# Substitutions in an antibody Fv against RstR

The target is RstR, the transcriptional repressor of the cryptic phage CTXphi.

Target sequence: MFSSKIRDLRVERDLNQEEVANGIGVGKNTYLAYEKGTQSPKLETVEKLAKFYGVPIAELVSDSETNIDEKLKSKIRMIESLDEPEKESLFILMEALLMRSKSREIQKEFR

Starting Fv, numbered sequentially along each chain: VH: EVQLVESGGGLVQPGGSLRLSCAASGYTFSTGRINWVRQAPGKGLEWVGWISTRTGRTTYAADFKRRFTFSLDTSKSTAYLQMNSLRAEDTAVYYCAKANGESIYGEGTLDVWGQGTLVTVSS VL: DIQLTQSPSSLSASVGDRVTITCSASQDIDEALNWYQQKPGKAPKVLIYFASFLASGVPSRFSGSGSGTDFTLTISSLQPEDFATYYCQQPFSDPWTFGQGTKVEIK

Backbone model:
Amino acid sequence: MFSSKIRDLRVERDLNQEEVANGIGVGKNTYLAYEKGTQSPKLETVEKLAKFYGVPIAELVSDSETNIDEKLKSKIRMIESLDEPEKESLFILMEALLMRSKSREIQKEFR
Amino acid sequence: EVQLVESGGGLVQPGGSLRLSCAASGYTFSTGRINWVRQAPGKGLEWVGWISTRTGRTTYAADFKRRFTFSLDTSKSTAYLQMNSLRAEDTAVYYCAKANGESIYGEGTLDVWGQGTLVTVSS
Amino acid sequence: DIQLTQSPSSLSASVGDRVTITCSASQDIDEALNWYQQKPGKAPKVLIYFASFLASGVPSRFSGSGSGTDFTLTISSLQPEDFATYYCQQPFSDPWTFGQGTKVEIK
Repeated sequence: MFSSKIRDLRVERDLNQEEVANGIGVGKNTYLAYEKGTQSPKLETVEKLAKFYGVPIAELVSDSETNIDEKLKSKIRMIESLDEPEKESLFILMEALLMRSKSREIQKEFR
Repeated sequence: EVQLVESGGGLVQPGGSLRLSCAASGYTFSTGRINWVRQAPGKGLEWVGWISTRTGRTTYAADFKRRFTFSLDTSKSTAYLQMNSLRAEDTAVYYCAKANGESIYGEGTLDVWGQGTLVTVSS
Repeated sequence: DIQLTQSPSSLSASVGDRVTITCSASQDIDEALNWYQQKPGKAPKVLIYFASFLASGVPSRFSGSGSGTDFTLTISSLQPEDFATYYCQQPFSDPWTFGQGTKVEIK
């Protein structure tokens, strides 16, 4: 889940929520809402998080604890070569496909 | 059983120095932050700062930055508070406390406290 | 810095009474507020975290509520062992701060 992944990355780096919020240019309450899963960031903010943490965007959108096909995971990790409009289009498509193909329980877990 | 035990308190003259210890047991020491909180006699709780037992990163309340230093001995699962240039107003019981960090909801909760150690700075 | 102001500073109540303590934050801290109980000569003990979650081993007569700037600790039926001082604390922003305390006296 995105909300738990961004929290895990922050905790691994021993950072406070305020430090991440400042680093990506959002308010503390807004950043806390991202970690609570009560508000979802736009793709631009996801890119800022990836840059701030020094990780590929694919890591933020992948679930390392699931039985996802390794070939699919490899393709997600390659999205770093895409420009910003292409990445935005990819993430919109991924959300639509996940909503279409998976139960609503998966989407509820993004809280 | 998770435990924190402070030691090293005592009587010291103004301008003197003292090192407090916080010995941890019953959990993986590298998984949290150790906070120091003090309480002057008859007064409320005052946060001094924390040290990350995983990274050694420190944060201090502004009044303590120049005089107090946190450190670790990870081989002994022990955190230290070095206090220098002590003043009468530093007289207090000093607690170490473990912050919970595993979930967003428990984050920053001081869920285990030591018994405290008394520091008396007398003129 | 975020100032936390508790009300009242002290109170006296009878066993069985409903006791309410408030904590006001100088800015919006979402639900990032903890409550601690401290008995004389003892270290503080956490009661409530994230405004309303009951800590492990804490009796269900304790409850917390609030978000933003206004928070409440309630003891639904005061017991003799609840004689203590209660502190709110915010871990929302450095420096972490405590309220000034509320002393609860039985009788």

Every structure and outcome here is a computer model's prediction about the interface, and none comes from a laboratory measurement.

1. What does VH Arg54Lys/Ser103Asn do to the starting design? It is predicted to strengthen binding. VH Lys54 keeps the arginine's hydrogen bonding to the backbone of target Val11 and Glu12, though it stops packing against Glu12. In CDR-H3, where Ser103 had no lasting contact, Asn103 hydrogen-bonds through its own backbone to target Arg7. That bond may help, but the substitutions cannot be credited separately. This variant becomes the template, the best design so far and the one on which further trials build.

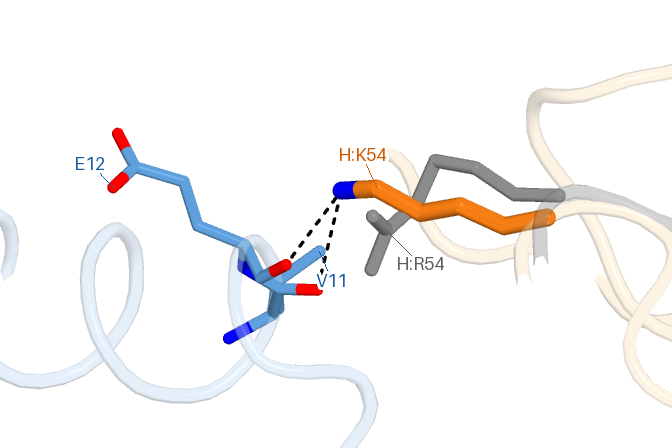
VH Arg54Lys beside target Val11 and Glu12, with the old binder overlaid on the new pose, the old side chain gray, the new one orange and target residues blue. These views use one predicted model apiece and draw its polar contacts as dashes; the discussion ignores those that don't recur across predictions.

2. How does the template respond to VH Tyr105Phe/Glu107Gln? A large loss is predicted, and the model cannot place the variant with confidence. VH Tyr105 only grazes target Lys36, whereas VH Glu107 forms salt bridges with target Arg7 and Arg10. Neutralizing Glu107 is the likelier cause, even though its charge also lies near that of target Glu35.

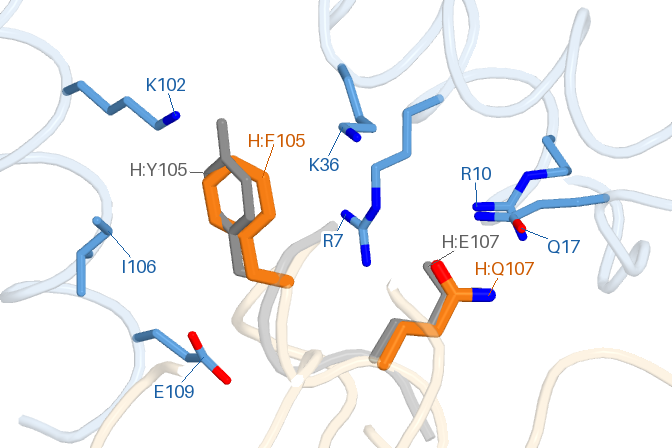
VH Tyr105Phe/Glu107Gln overlaid on the template's pose, with target residues including Arg7, Arg10 and Lys36.

3. What follows from VH Lys54Arg with VL Ser93Asp? The variant is predicted to bind more weakly. VH Arg54 keeps the backbone hydrogen bonds and packs against target Glu12 again. In CDR-L3, Ser93 hydrogen-bonds to both target Glu18 and Lys28, while Asp93 gains a salt bridge with Lys28 but puts a negative charge beside Glu18. A neutral hydroxyl may suit this mixed site better, although the return to arginine could also contribute.

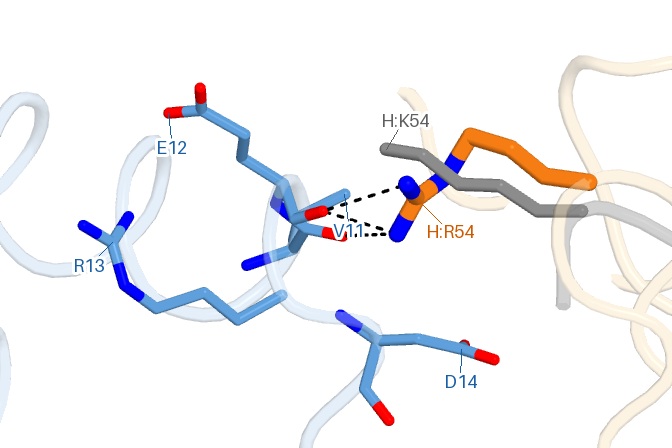
VH Lys54Arg beside target Val11, Glu12, Arg13 and Asp14.

4. What is the effect of VH Ile104Val with VL Phe53Arg? The pair is expected to enhance affinity. VH Ile104 lies against target Leu32 and Glu35, and the shorter valine lies against Glu35 and Lys36 instead, perhaps fitting this helix more comfortably. VL position 53, in CDR-L2, has no persistent contact before or after, so the contacts do not clearly explain the gain. Both substitutions enter the template.

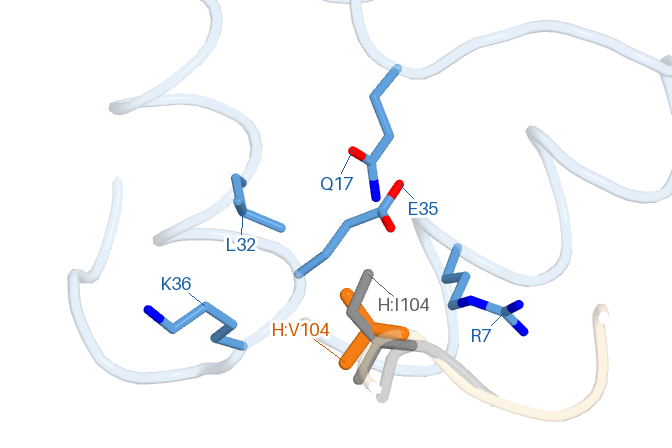
VH Ile104Val with target residues including Leu32, Glu35 and Lys36.

5. How does VH Arg57Phe fare with VL Asp94Asn? Binding is predicted to be much worse, with no reliable placement on the target. In CDR-H2, Arg57 hydrogen-bonds to the backbone of target Asp14 and forms a salt bridge with Glu19, and a phenyl ring can do neither. VL Asp94 hydrogen-bonds to target Asn16, which asparagine could in principle still do, so suspicion falls mainly on the lost arginine.

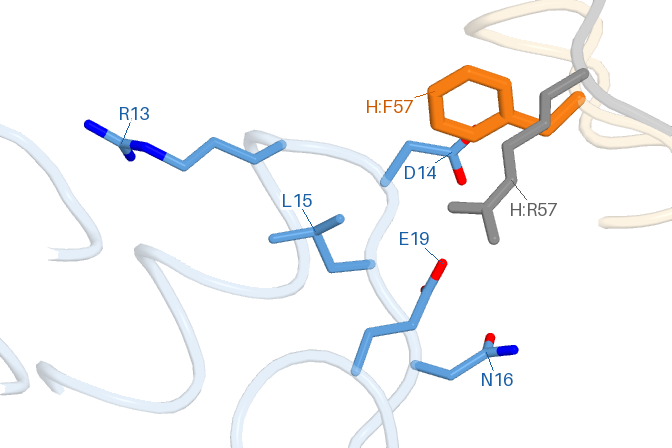
VH Arg57Phe overlaid on the template's pose, near target residues including Asp14 and Glu19.

6. What happens with VH Asn103Ser and VL Glu31Lys? They are expected to reduce affinity sharply, and the bound arrangement becomes uncertain. VL Glu31, in CDR-L1, forms a salt bridge with target Lys36, so lysine here would turn attraction into repulsion. VH Ser103 may also forfeit the backbone bond to target Arg7, but the starting design carries that serine, which makes the charge reversal the more plausible cause.

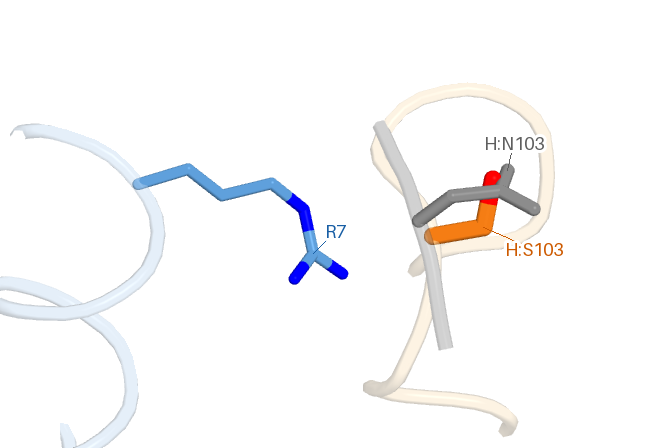
VH Asn103Ser beside target Arg7.

7. What comes of VH Thr55Ile/Arg57Leu? The result is a large predicted loss, without a trustworthy model of the complex. VH Thr55 both packs against and hydrogen-bonds to target Asp14, while VH Arg57 engages the Asp14 backbone and Glu19. Hydrocarbon side chains would leave this acidic patch short of polar partners.

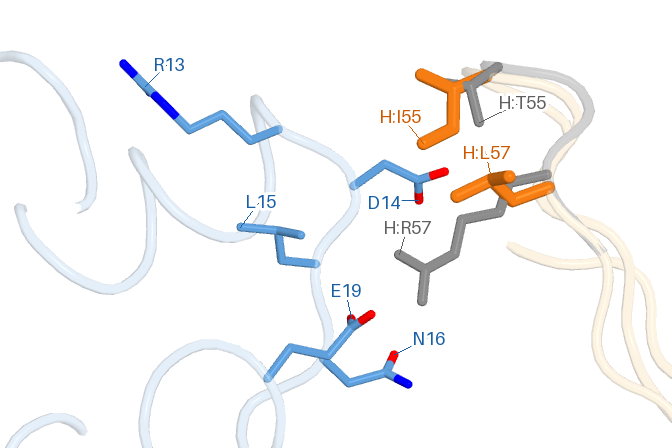
VH Thr55Ile/Arg57Leu overlaid on the template's pose, near target residues including Asp14 and Glu19.

8. How does VH Ser52Arg/Asn103Leu compare with the template? It is predicted to bind far more weakly, and no dependable pose emerges. VH Ser52 hydrogen-bonds to target Asp14. Arginine offers a complementary charge but may be too large for a site already surrounded by VH Arg33, Thr55 and Arg57. VH Leu103 might also shift the backbone that contacts target Arg7.

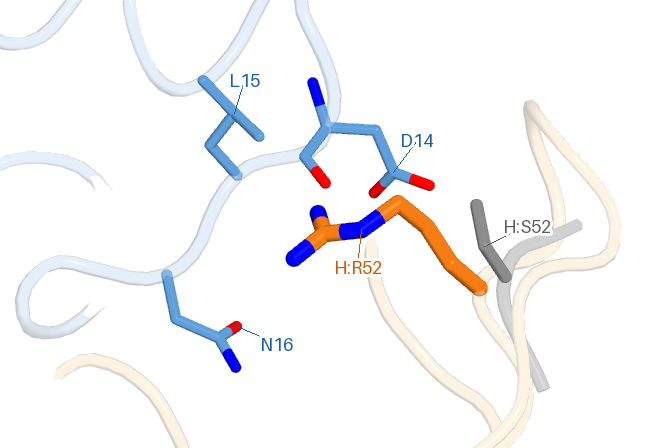
VH Ser52Arg overlaid on the template's pose, near target Asp14, Leu15 and Asn16.

9. What do VH Arg57Gln and VL Ser93Trp do together? They are predicted to weaken binding greatly, leaving the Fv's position in doubt. Glutamine can donate hydrogen bonds but lacks the charge with which VH Arg57 pairs with target Glu19. Tryptophan replaces the small VL hydroxyl bonded to target Glu18 with a bulky ring. Either could be responsible.

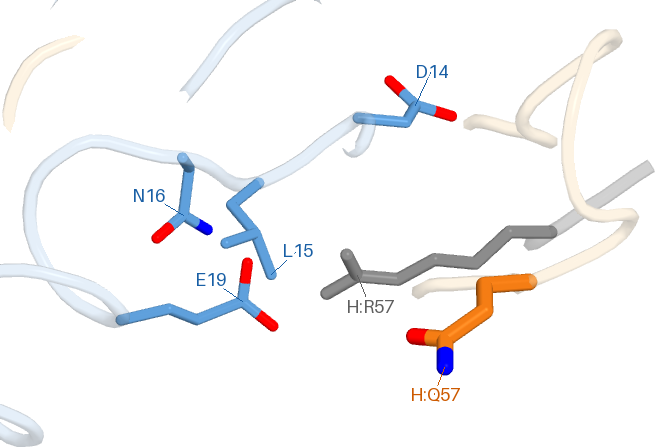
VH Arg57Gln with target Asp14, Leu15, Asn16 and Glu19.

10. What is the outcome of VH Gly101Trp with VL Asp28Thr? The variant is predicted to bind much worse. VH Trp101 packs against target Val11, but the hydrogen bond that the glycine backbone made to target Arg7 disappears, perhaps because the ring displaces CDR-H3. At VL position 28, only a glancing contact with target Asn29 is lost.

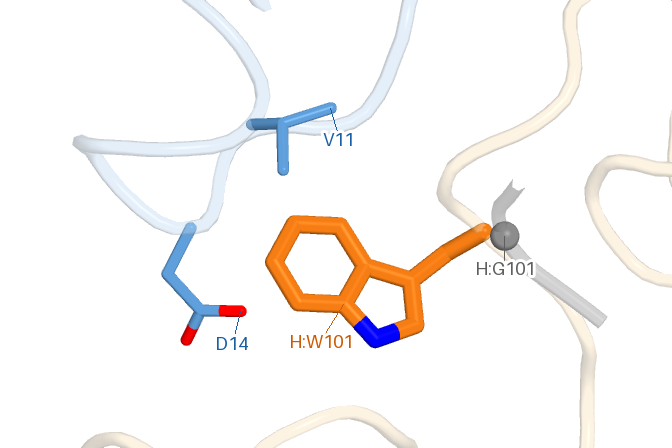
VH Gly101Trp near target Val11 and Asp14, with the old binder overlaid on the new pose.

11. Where does VH Gly101Gln/Gly106Ser stand against the template? It is predicted to bind more tightly. VH Gln101 packs against target Val11 while keeping the backbone bond to Arg7, so a slender, flexible side chain appears to fit better than tryptophan. VH position 106 makes no sustained contact either way, though serine could help by restricting the loop's motion. Both substitutions are carried forward.

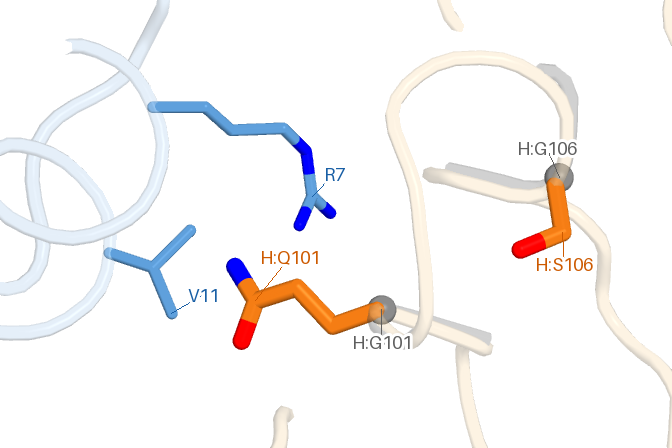
VH Gly101Gln/Gly106Ser with target Arg7 and Val11.

12. What results from VH Val104Trp with VL Phe92Glu? Affinity is expected to fall steeply. VH Trp104 still rests against target Glu35 and Lys36. VL Glu92 keeps the packing against target Lys28 and adds a salt bridge and a backbone hydrogen bond to it. Elsewhere, however, VL Asp30 stops packing against target Leu32, and VL Glu31 and Phe50 lose their contacts with target Lys36. The large ring may push VL away from this helix, at a cost the new bonds do not repay.

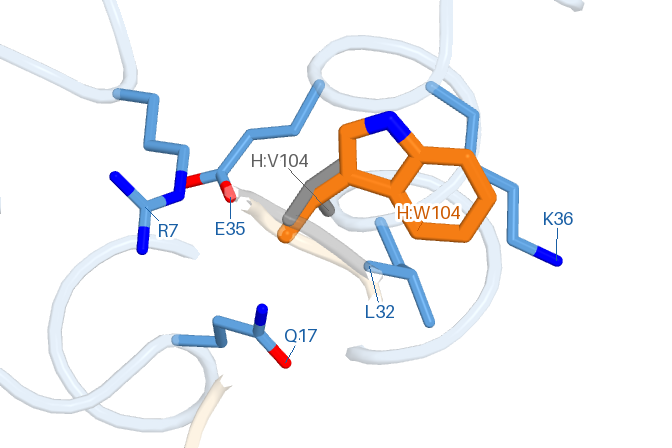
VH Val104Trp with target residues including Leu32, Glu35 and Lys36.

13. What does VH Glu107Gln do alongside VL Phe50Gly? The prediction is a large loss, with no convincing bound structure. Glutamine again removes the charge that pairs with target Arg7 and Arg10, and glycine removes the ring that rests against target Lys36. The resemblance to trial 2 supports a role for VH Glu107 without isolating it.

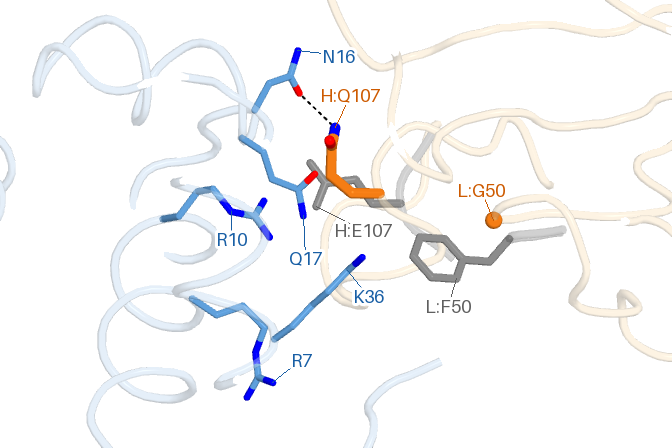
VH Glu107Gln and VL Phe50Gly with target residues including Arg7, Arg10 and Lys36.

14. How does VH Ser52Thr/Lys54Phe turn out? This pair is predicted to weaken binding considerably. VH Thr52 keeps the hydrogen bond to target Asp14 and adds packing, but VH Phe54 merely brushes Glu12 and cannot reproduce the lysine's bonds to the target backbone. In CDR-H1, Arg33 also loses its salt bridge with target Asp14 and its hydrogen bonds to the Asp14 backbone and Asn16. Either the extra methyl group or the lost lysine may unsettle this network.

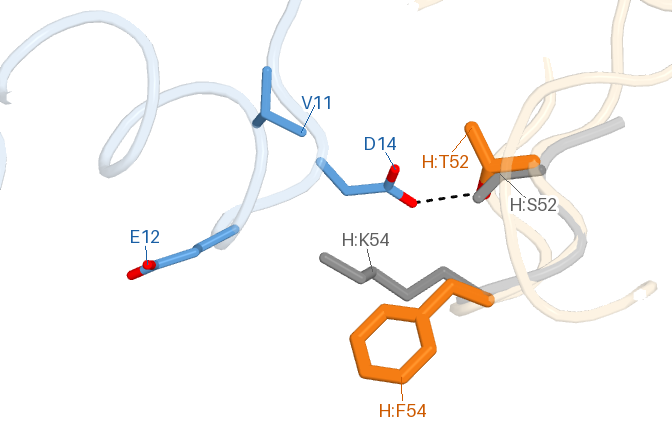
VH Ser52Thr/Lys54Phe with target Val11, Glu12 and Asp14.

15. What is the effect of VH Arg57Glu/Glu107Tyr? It is expected to reduce affinity greatly, and the model settles on no reliable pose. VH Glu57 would bring a negative charge toward target Asp14 and Glu19, while VH Tyr107 cannot form salt bridges with target Arg7 and Arg10. Charge complementarity is probably lost at both sites.

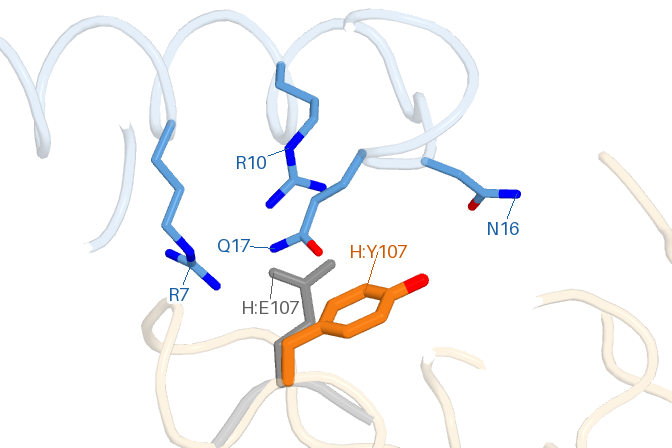
VH Glu107Tyr overlaid on the template's pose, near target residues including Arg7 and Arg10.

The best design overall is the template from trial 11, carrying VH Arg54Lys/Gly101Gln/Ser103Asn/Ile104Val/Gly106Ser and VL Phe53Arg. Its interface is modelled with confidence, and it is predicted to bind much better than the starting Fv.

Final sequence: VH: EVQLVESGGGLVQPGGSLRLSCAASGYTFSTGRINWVRQAPGKGLEWVGWISTKTGRTTYAADFKRRFTFSLDTSKSTAYLQMNSLRAEDTAVYYCAKANQENVYSEGTLDVWGQGTLVTVSS VL: DIQLTQSPSSLSASVGDRVTITCSASQDIDEALNWYQQKPGKAPKVLIYFASRLASGVPSRFSGSGSGTDFTLTISSLQPEDFATYYCQQPFSDPWTFGQGTKVEIK

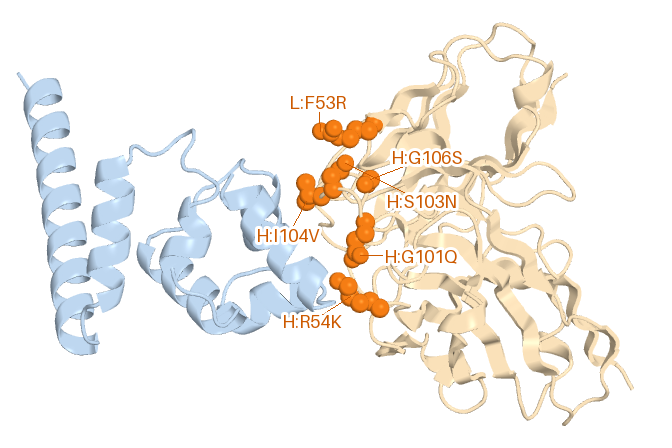
The whole final complex, with the target pale blue, the binder pale orange and the side chains that differ from the start as orange spheres.

The predictions favor a binder that matches RstR's charges patch by patch, although substitutions were always made in pairs and individual roles remain inferences. Around target Asp14 and Glu19, they favor arginines at VH 33 and 57 and small hydroxyl side chains, VH Ser52 and Thr55, with VH Lys54 bonding to the backbone of target Val11 and Glu12. The basic sites call for acids: VH Glu107 for target Arg7 and Arg10, and VL Asp30 and Glu31 for target Lys36. Neutral VL Ser93 suits the site between target Glu18 and Lys28, and VL Asp94 hydrogen-bonds to target Asn16.

For packing, the predictions favor modest side chains in CDR-H3, with Gln101 against target Val11, Val104 against target Glu35 and Lys36, and the backbone at VH 101 and 103 still reaching target Arg7. The rings of VL Phe50 and Phe92 rest against target Lys36 and Lys28, respectively. The changes to avoid are removing or reversing the charge at VH 57, VH 107 or VL 31, making the CDR-H2 contacts hydrophobic, and adding bulk at VH 52, 101 or 104 or VL 93, especially where a new contact displaces existing ones.